User: A phenylalanine sits on a strand beside a helix in my target, an Activator of Hsp90 ATPase homologue 1/2-like C-terminal domain-containing protein. How does my 67-residue minibinder meet that site?

Target: MTEPAFVHDTEISTSPLRLWEALTEGAVTRRYWSGRRVESTWVPGSPIRFYESSSETITHHGVVLEVDEPKRLSYTLREVPAGEDGHTDPQDDAASRITIDVEQVAGGGVRFRLVQDRLAEAAELAAVGKSWAPILTNLQALLENDNAQYPAPGNQ

Starting binder: SVEEEMRRSAEDAAEALRRLEPVTIEIRVVREPDDDDPDGDTIVAEVIVRDENGKIRRYFFIRPYNQ

A model of the two together, with the target as the first chain:
Amino acid sequence: MTEPAFVHDTEISTSPLRLWEALTEGAVTRRYWSGRRVESTWVPGSPIRFYESSSETITHHGVVLEVDEPKRLSYTLREVPAGEDGHTDPQDDAASRITIDVEQVAGGGVRFRLVQDRLAEAAELAAVGKSWAPILTNLQALLENDNAQYPAPGNQ
Amino acid sequence: SVEEEMRRSAEDAAEALRRLEPVTIEIRVVREPDDDDPDGDTIVAEVIVRDENGKIRRYFFIRPYNQ
């Protein structure tokens, strides 16, 4: 790999279909993605948008690149600048790319791999990691049901 | 150095994770040859997370390094 990238790799005790629904349905993304719901037709070349649930402001948008349900999802994504209308389709030479691969594994779980690349600067890696950490933690907890919820440190 | 910057990025992510859950975290930073660039290296910072049930999750921060 010859450019800055962030990678998350884990096994999740879920099915490929349930994981796919969590990645593509706004009713599910709002539960783990900082309250944001995704909206897209999920056709390559179509827009993808994330709405903040409280204000319905579009916070991020991009273009769908690949859809191979339930194995692979890829799209570009950028933050919509404050004060701008996120409904305009991005014609974008600098948007980062997200690629997700899903593989069913023996024993009834899935291998989940997320890569974010096409980052403009290596300095973005720290921000990307901090942003993804809670989202990916909550996604796994959501999919693995209540016993995957993290107790508060003093909740013993 | 680039390794130190990458370690700091990994440590920032680790701190965010510790605020969310009771985990044990190990950070490794390595420099390895870049398979796609024979004249350069790749710096990889790996965050290895073990939760209270012993389950392992991995995060990688990857950067090419050319002088």

Reply: That residue is target F6. The binder's third strand pairs with the target strand carrying it, while the binder's helix lies along the target's helical surface. All structures and binding effects here are computed predictions, not measurements.

User: Is the mutant with S9I, L20M, R57Y and P64L an upgrade?

Reply: No, a large predicted downgrade. In the starting binder, helix residues S9 and L20 meet target A126, P134 and T137, while strand residues R57 and P64 meet target T10, T2 and E3. The mutant cannot be placed reliably, and no single edit can be blamed.

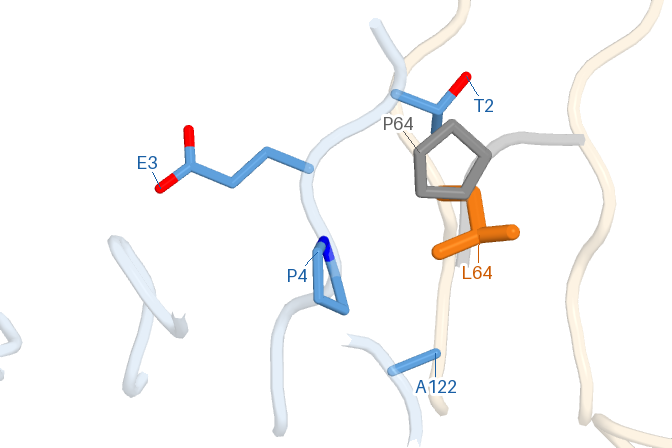
P64L near target T2, E3 and P4, with the old side chain gray, the new one orange and target residues blue. Dashes in these pictures mark polar contacts in a single prediction; a bond that most other predictions lack is treated as absent in the text.

User: Is the effect of L17M, L20V, R57I and R63H on affinity positive, negative or null?

Reply: Strongly negative, as modelled. Binder L17 and L20 cover target A133, P134 and T137, while binder R57 and R63 rest against target T10 and A122. With helix and strand edited together, no dependable arrangement emerges.

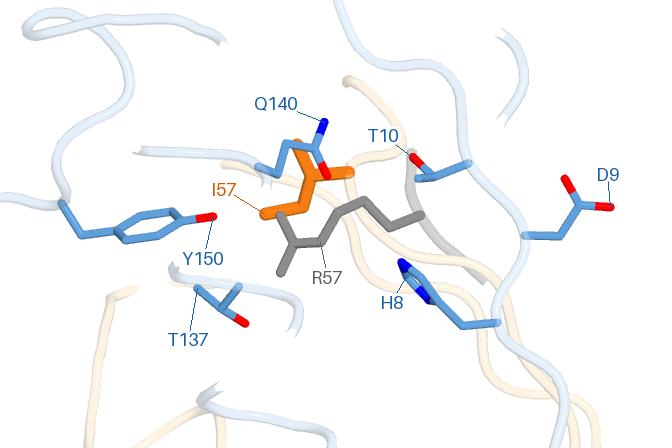
R57I, laid onto the earlier design's pose, near target H8, T10 and Q140.

User: What's the effect of P22Y on binding?

Reply: Negative, by a wide predicted margin. Neither residue at this loop position holds a target contact, but binder L20 loses target T137, which binder E21 now hydrogen-bonds. Proline's rigidity may help position the nearby helix.

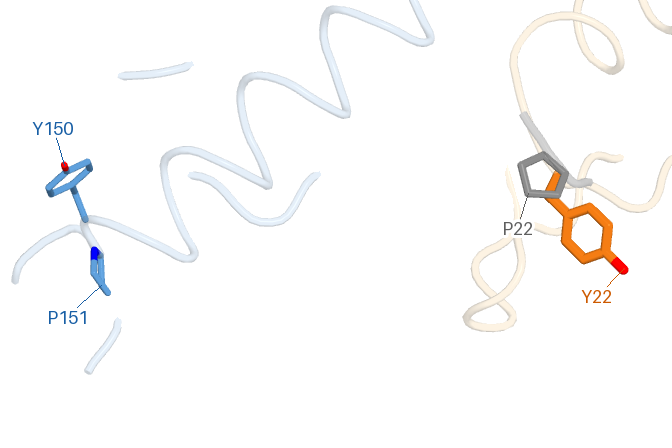
P22Y with target Y150 and P151.

User: What is the net effect of giving the running best E21H?

Reply: A large net loss in predicted binding. Both loop side chains only graze target T137. Farther away, binder I62 loses its packing against target M1 and A5, but the local contacts don't explain the drop.

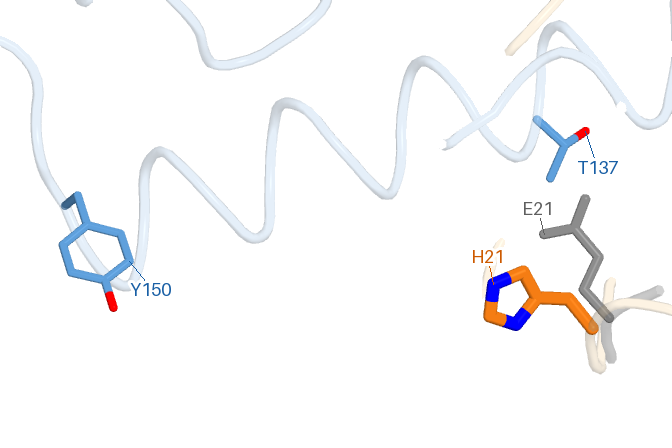
E21H with target T137 and Y150.

User: Describe the binding consequence of E21Y.

Reply: Decline, and a steep one in the prediction. Glutamate only brushes target T137, yet the tyrosine mutant has no reliable placement. Both ring substitutions fare badly, so glutamate's charge or flexibility may matter.

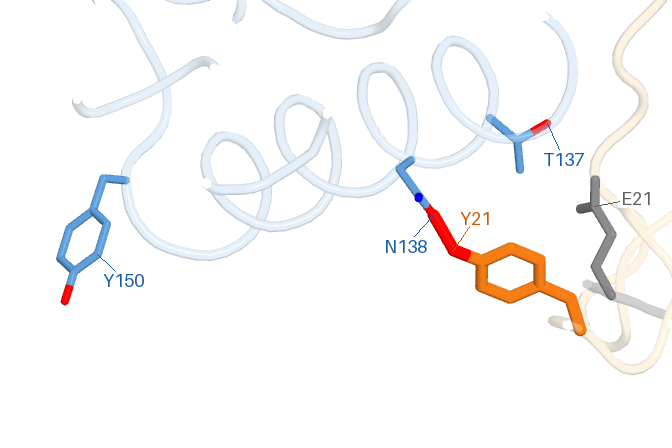
E21Y with target T137, N138 and Y150.

User: Is K55A an upgrade?

Reply: No, a major predicted downgrade. Binder K55, on the third strand, forms a salt bridge with target E144. Alanine has neither the charge nor the reach and makes no lasting contact, which probably explains the loss.

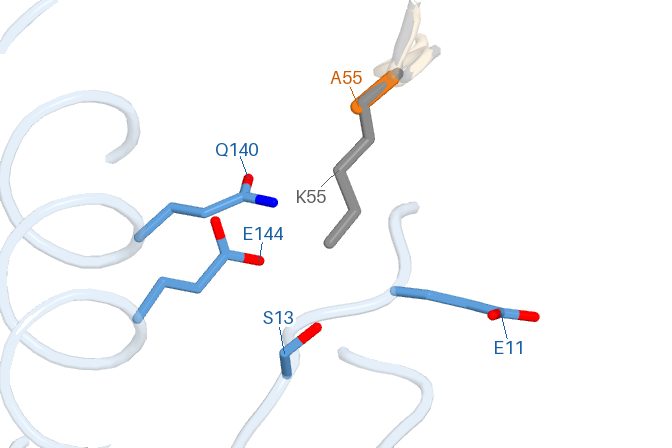
K55A with target S13, Q140 and E144.

User: Is F61N positive, negative or null for affinity?

Reply: Predicted to be sharply negative. Binder F61 reaches from the third strand to target F6, L125 and G129, bridging the target's strand and helix. Small, polar asparagine probably cannot fill that nonpolar space, and the mutant's position becomes uncertain.

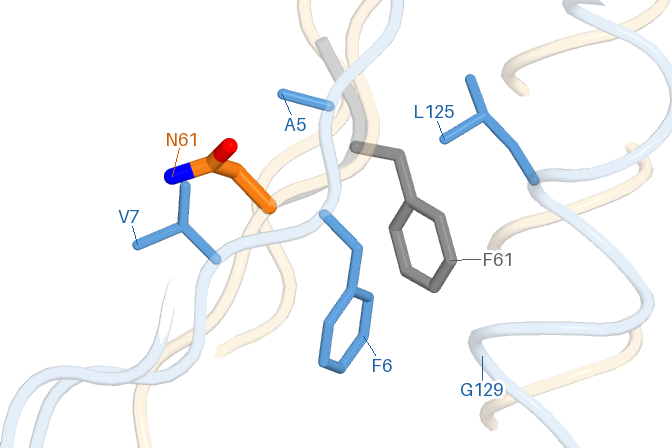
F61N, laid onto the earlier design's pose, near target F6, L125 and G129.

User: What does F60Y do to binding?

Reply: Positive, as predicted binding goes, so this becomes the running best. Both strand residues lie against target V7 and share a backbone hydrogen bond with it. Binder D34 gains a hydrogen bond to target T2 and binder R63 reaches target P4, while binder I62 loses packing against target M1 and A5. The hydroxyl's benefit may therefore be indirect.

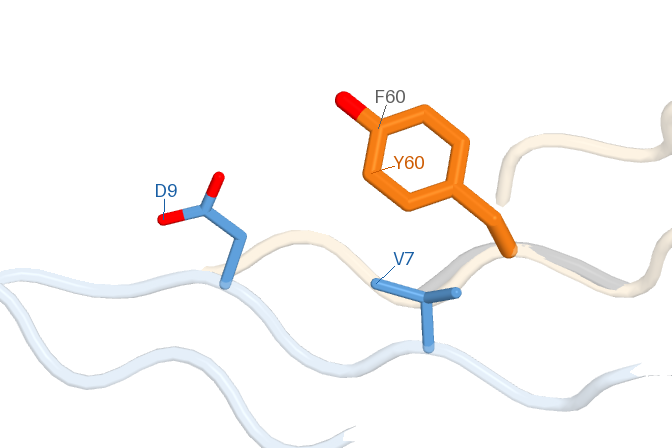
F60Y with target V7 and D9.

User: What is the net effect of L17Y, D36F, D37E and R57F?

Reply: A heavy net loss in computed binding. Binder L17 meets target A133, loop residues D36 and D37 skim target M1, and binder R57 now spans target H8, T10 and Q140. The new rings may fit poorly, but there is no trustworthy pose to show it.

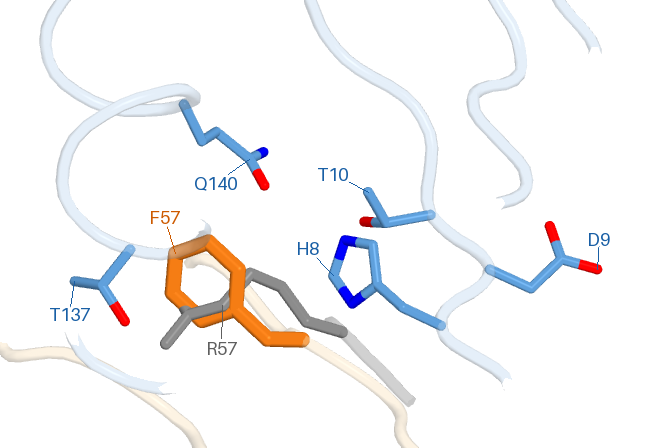
R57F with target H8, T10 and Q140.

User: What verdict describes S9L, D12E, D36M and Y59T?

Reply: Decline, predicted to be severe. Binder S9 and D12 touch target A126 and K130, binder D36 grazes target M1, and binder Y59 covers target F6 and H8. Removing that ring could hurt, though the edits are not separated and the new contacts are uncertain.

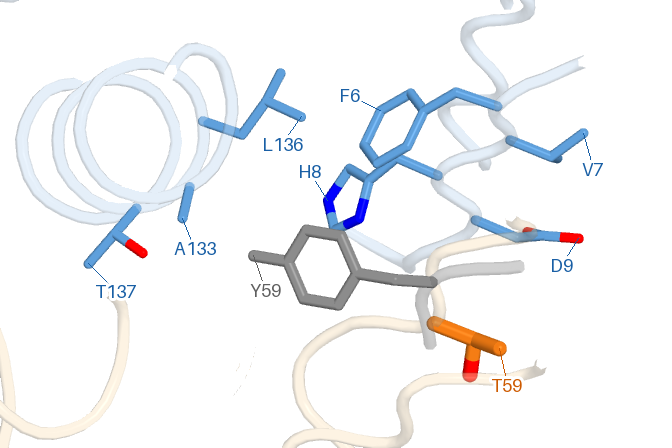
Y59T, laid onto the earlier design's pose, near target F6 and H8.

User: Is the combination A16E, D34A, F61Y and R63N an upgrade?

Reply: No, a large modelled downgrade, without a settled pose. It puts a charge near target K130 and A133, removes the side chain bonding to target T2, adds a hydroxyl near target F6 and L125, and shortens the residue against target P4 and A122. Any of these could contribute.

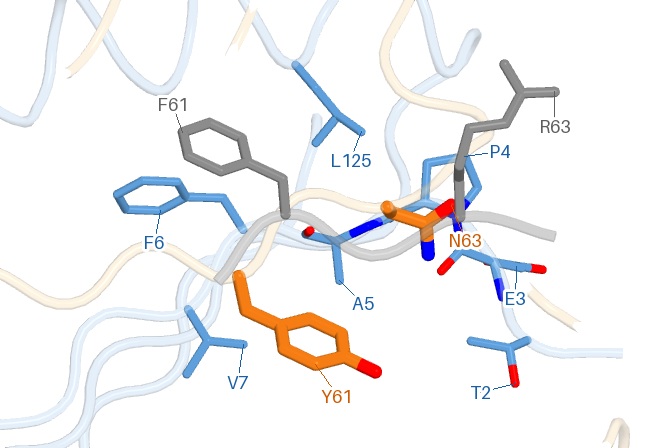
F61Y and R63N, laid onto the earlier design's pose, near target P4, F6 and L125.

User: Is S9I alone positive, negative or null?

Reply: Positive for predicted affinity, and it joins F60Y in the running best. Serine touches only target A126, whereas isoleucine also reaches target L125, plausibly burying more nonpolar surface between the helices. Its earlier failure in company says little about the edit alone.

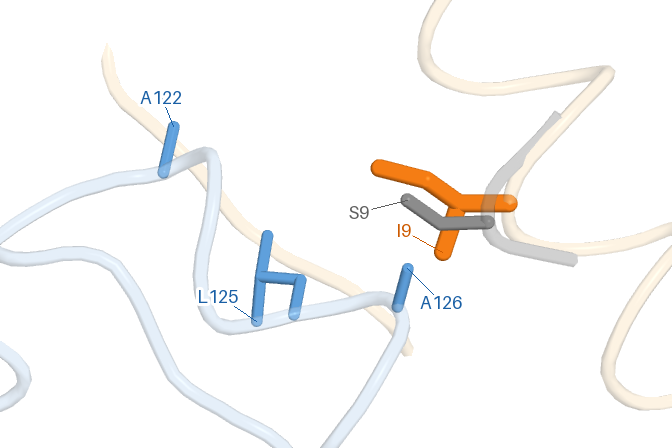
S9I with target A122, L125 and A126.

User: What's the effect of A13F, V30R, D34T and D35P?

Reply: Positive in the prediction, and all four carry forward. On the binder helix, A13 has no steady contact, but F13 reaches target F6, G129 and A133. Binder R30, on the first strand, and loop residues T34 and P35 hold no contacts, and the hydrogen bond to target T2 goes. The ring is a plausible contributor, but no mutant isolates it.

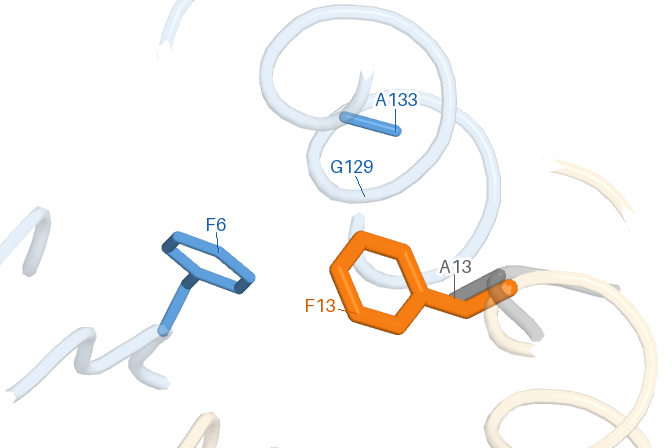
A13F with target F6, G129 and A133.

User: What is the net effect of altering the running best with I9M?

Reply: No net effect is predicted, so I9 stays. Methionine covers the same target L125 and A126, though binder M6 loses target L125. Either hydrophobic side chain seems adequate.

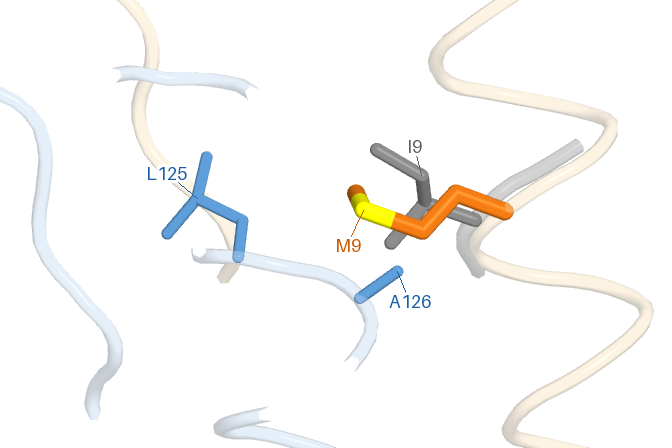
I9M with target L125 and A126.

User: Describe the consequence of F13S, E21S, R57H and Y60W.

Reply: Decline, in predicted binding. Binder S13 keeps target G129 but loses F6 and A133, and binder S21 lets go of target T137. Binder H57 trades arginine's broad packing for a hydrogen bond to target Q140, while binder W60 adds target D9. The lost packing may outweigh the additions.

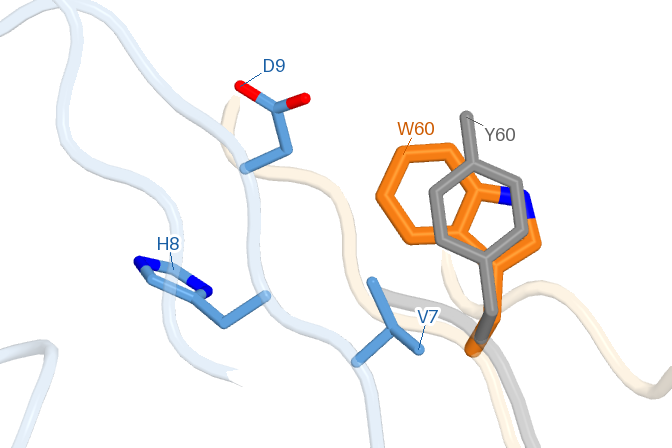
Y60W with target V7, H8 and D9.

User: Is Y59F an upgrade?

Reply: No, more of a predicted sidegrade, so Y59 stays. Phenylalanine keeps target F6 and H8 and adds target L136. The hydroxyl appears dispensable at this strand position.

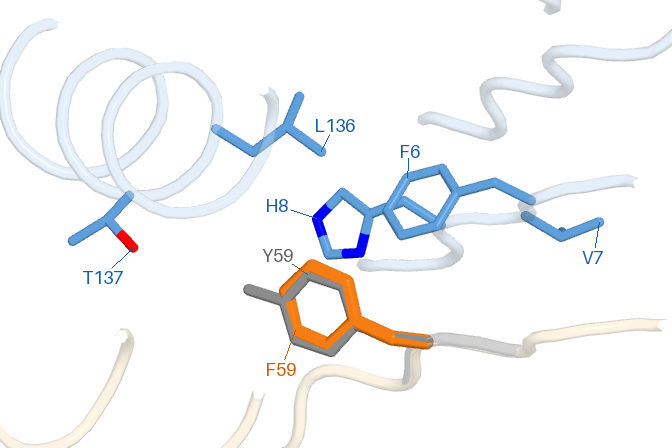
Y59F with target F6, H8 and L136.

User: Is the effect of P64G positive, negative or null?

Reply: Null for modelled affinity, and P64 stays. Proline rests against target T2, E3 and P4, whereas glycine makes a backbone hydrogen bond with target T2. Binder D37 and T42 also gain hydrogen bonds to target M1 and T2, perhaps offsetting the lost packing.

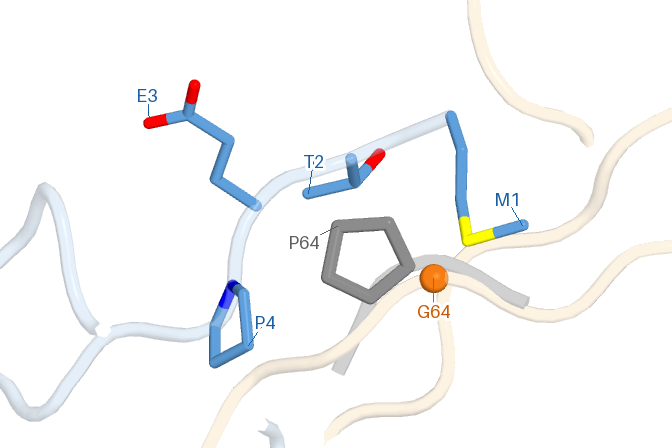
P64G with target M1, T2, E3 and P4.

User: What's the effect of F13M, L20F, E21W and R58K?

Reply: Negative, as computed. Binder M13 keeps the ring's partners, and binder K58 keeps the backbone bonds to target H8 and D9. Binder F20 loses leucine's hold on target A133, P134 and T137, while binder W21 spreads over target P134, T137 and Y150. Losing leucine may matter, but the edits aren't separated.

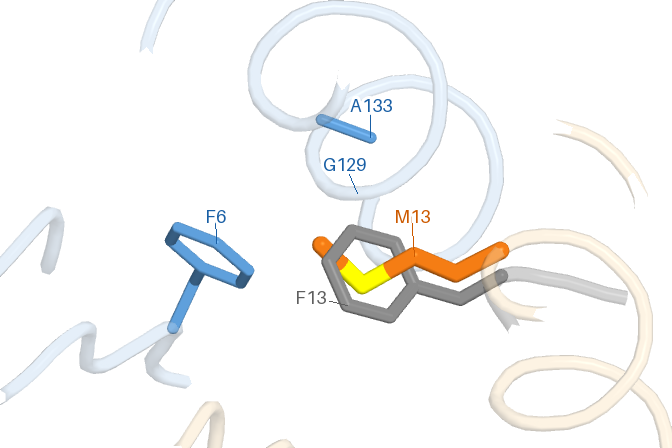
F13M with target F6, G129 and A133.

User: What is the net effect of R63M?

Reply: No net effect is expected, so R63 stays. Methionine keeps target A122 and adds target P4, suggesting that this strand position needs no charge. Elsewhere, binder I9 trades target L125 for A122, and contacts with target T137 and Q140 thin out.

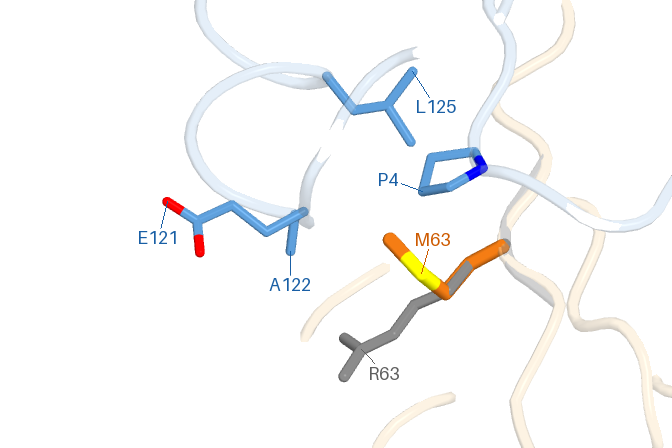
R63M with target P4 and A122.

User: Which design ranks best overall?

Reply: The one carrying S9I, A13F, V30R, D34T, D35P and F60Y. It is predicted to bind far better than the start, with a confidently modelled interface.

Its sequence: SVEEEMRRIAEDFAEALRRLEPVTIEIRVRREPTPDDPDGDTIVAEVIVRDENGKIRRYYFIRPYNQ

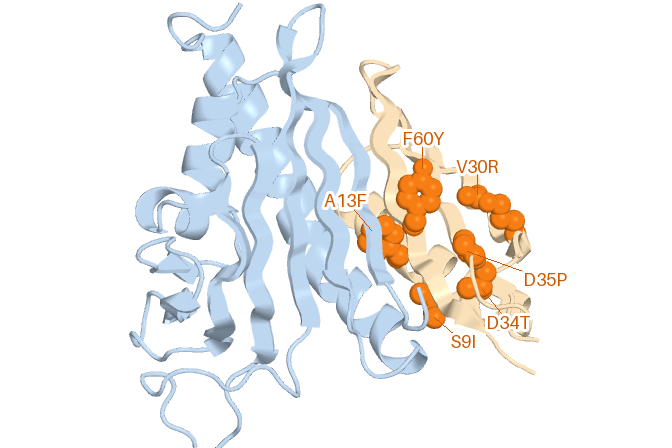
The whole final complex, with the target pale blue, the binder pale orange and side chains that differ from the start as orange spheres.

User: What does this target want from a binder?

Reply: The predictions favor a strand whose positions 58, 60 and 62 pair through the backbone with target D9, V7 and A5. On that binder strand, they favor tyrosine or phenylalanine at 59 and phenylalanine at 61 around target F6, tyrosine at 60 over target V7, and lysine at 55 opposite target E144. On the binder helix, they favor isoleucine or methionine at 9 against target L125 and A126. Binder F13, L17, L20 and R57 also look useful, though that evidence comes from combined edits.

Binder positions 63 and 64 tolerate methionine and glycine, respectively. The predictions argue against removing the salt bridge, putting a small polar residue at binder position 61, or placing aromatic rings at binder loop positions 21 and 22, even though those two make little contact with the target.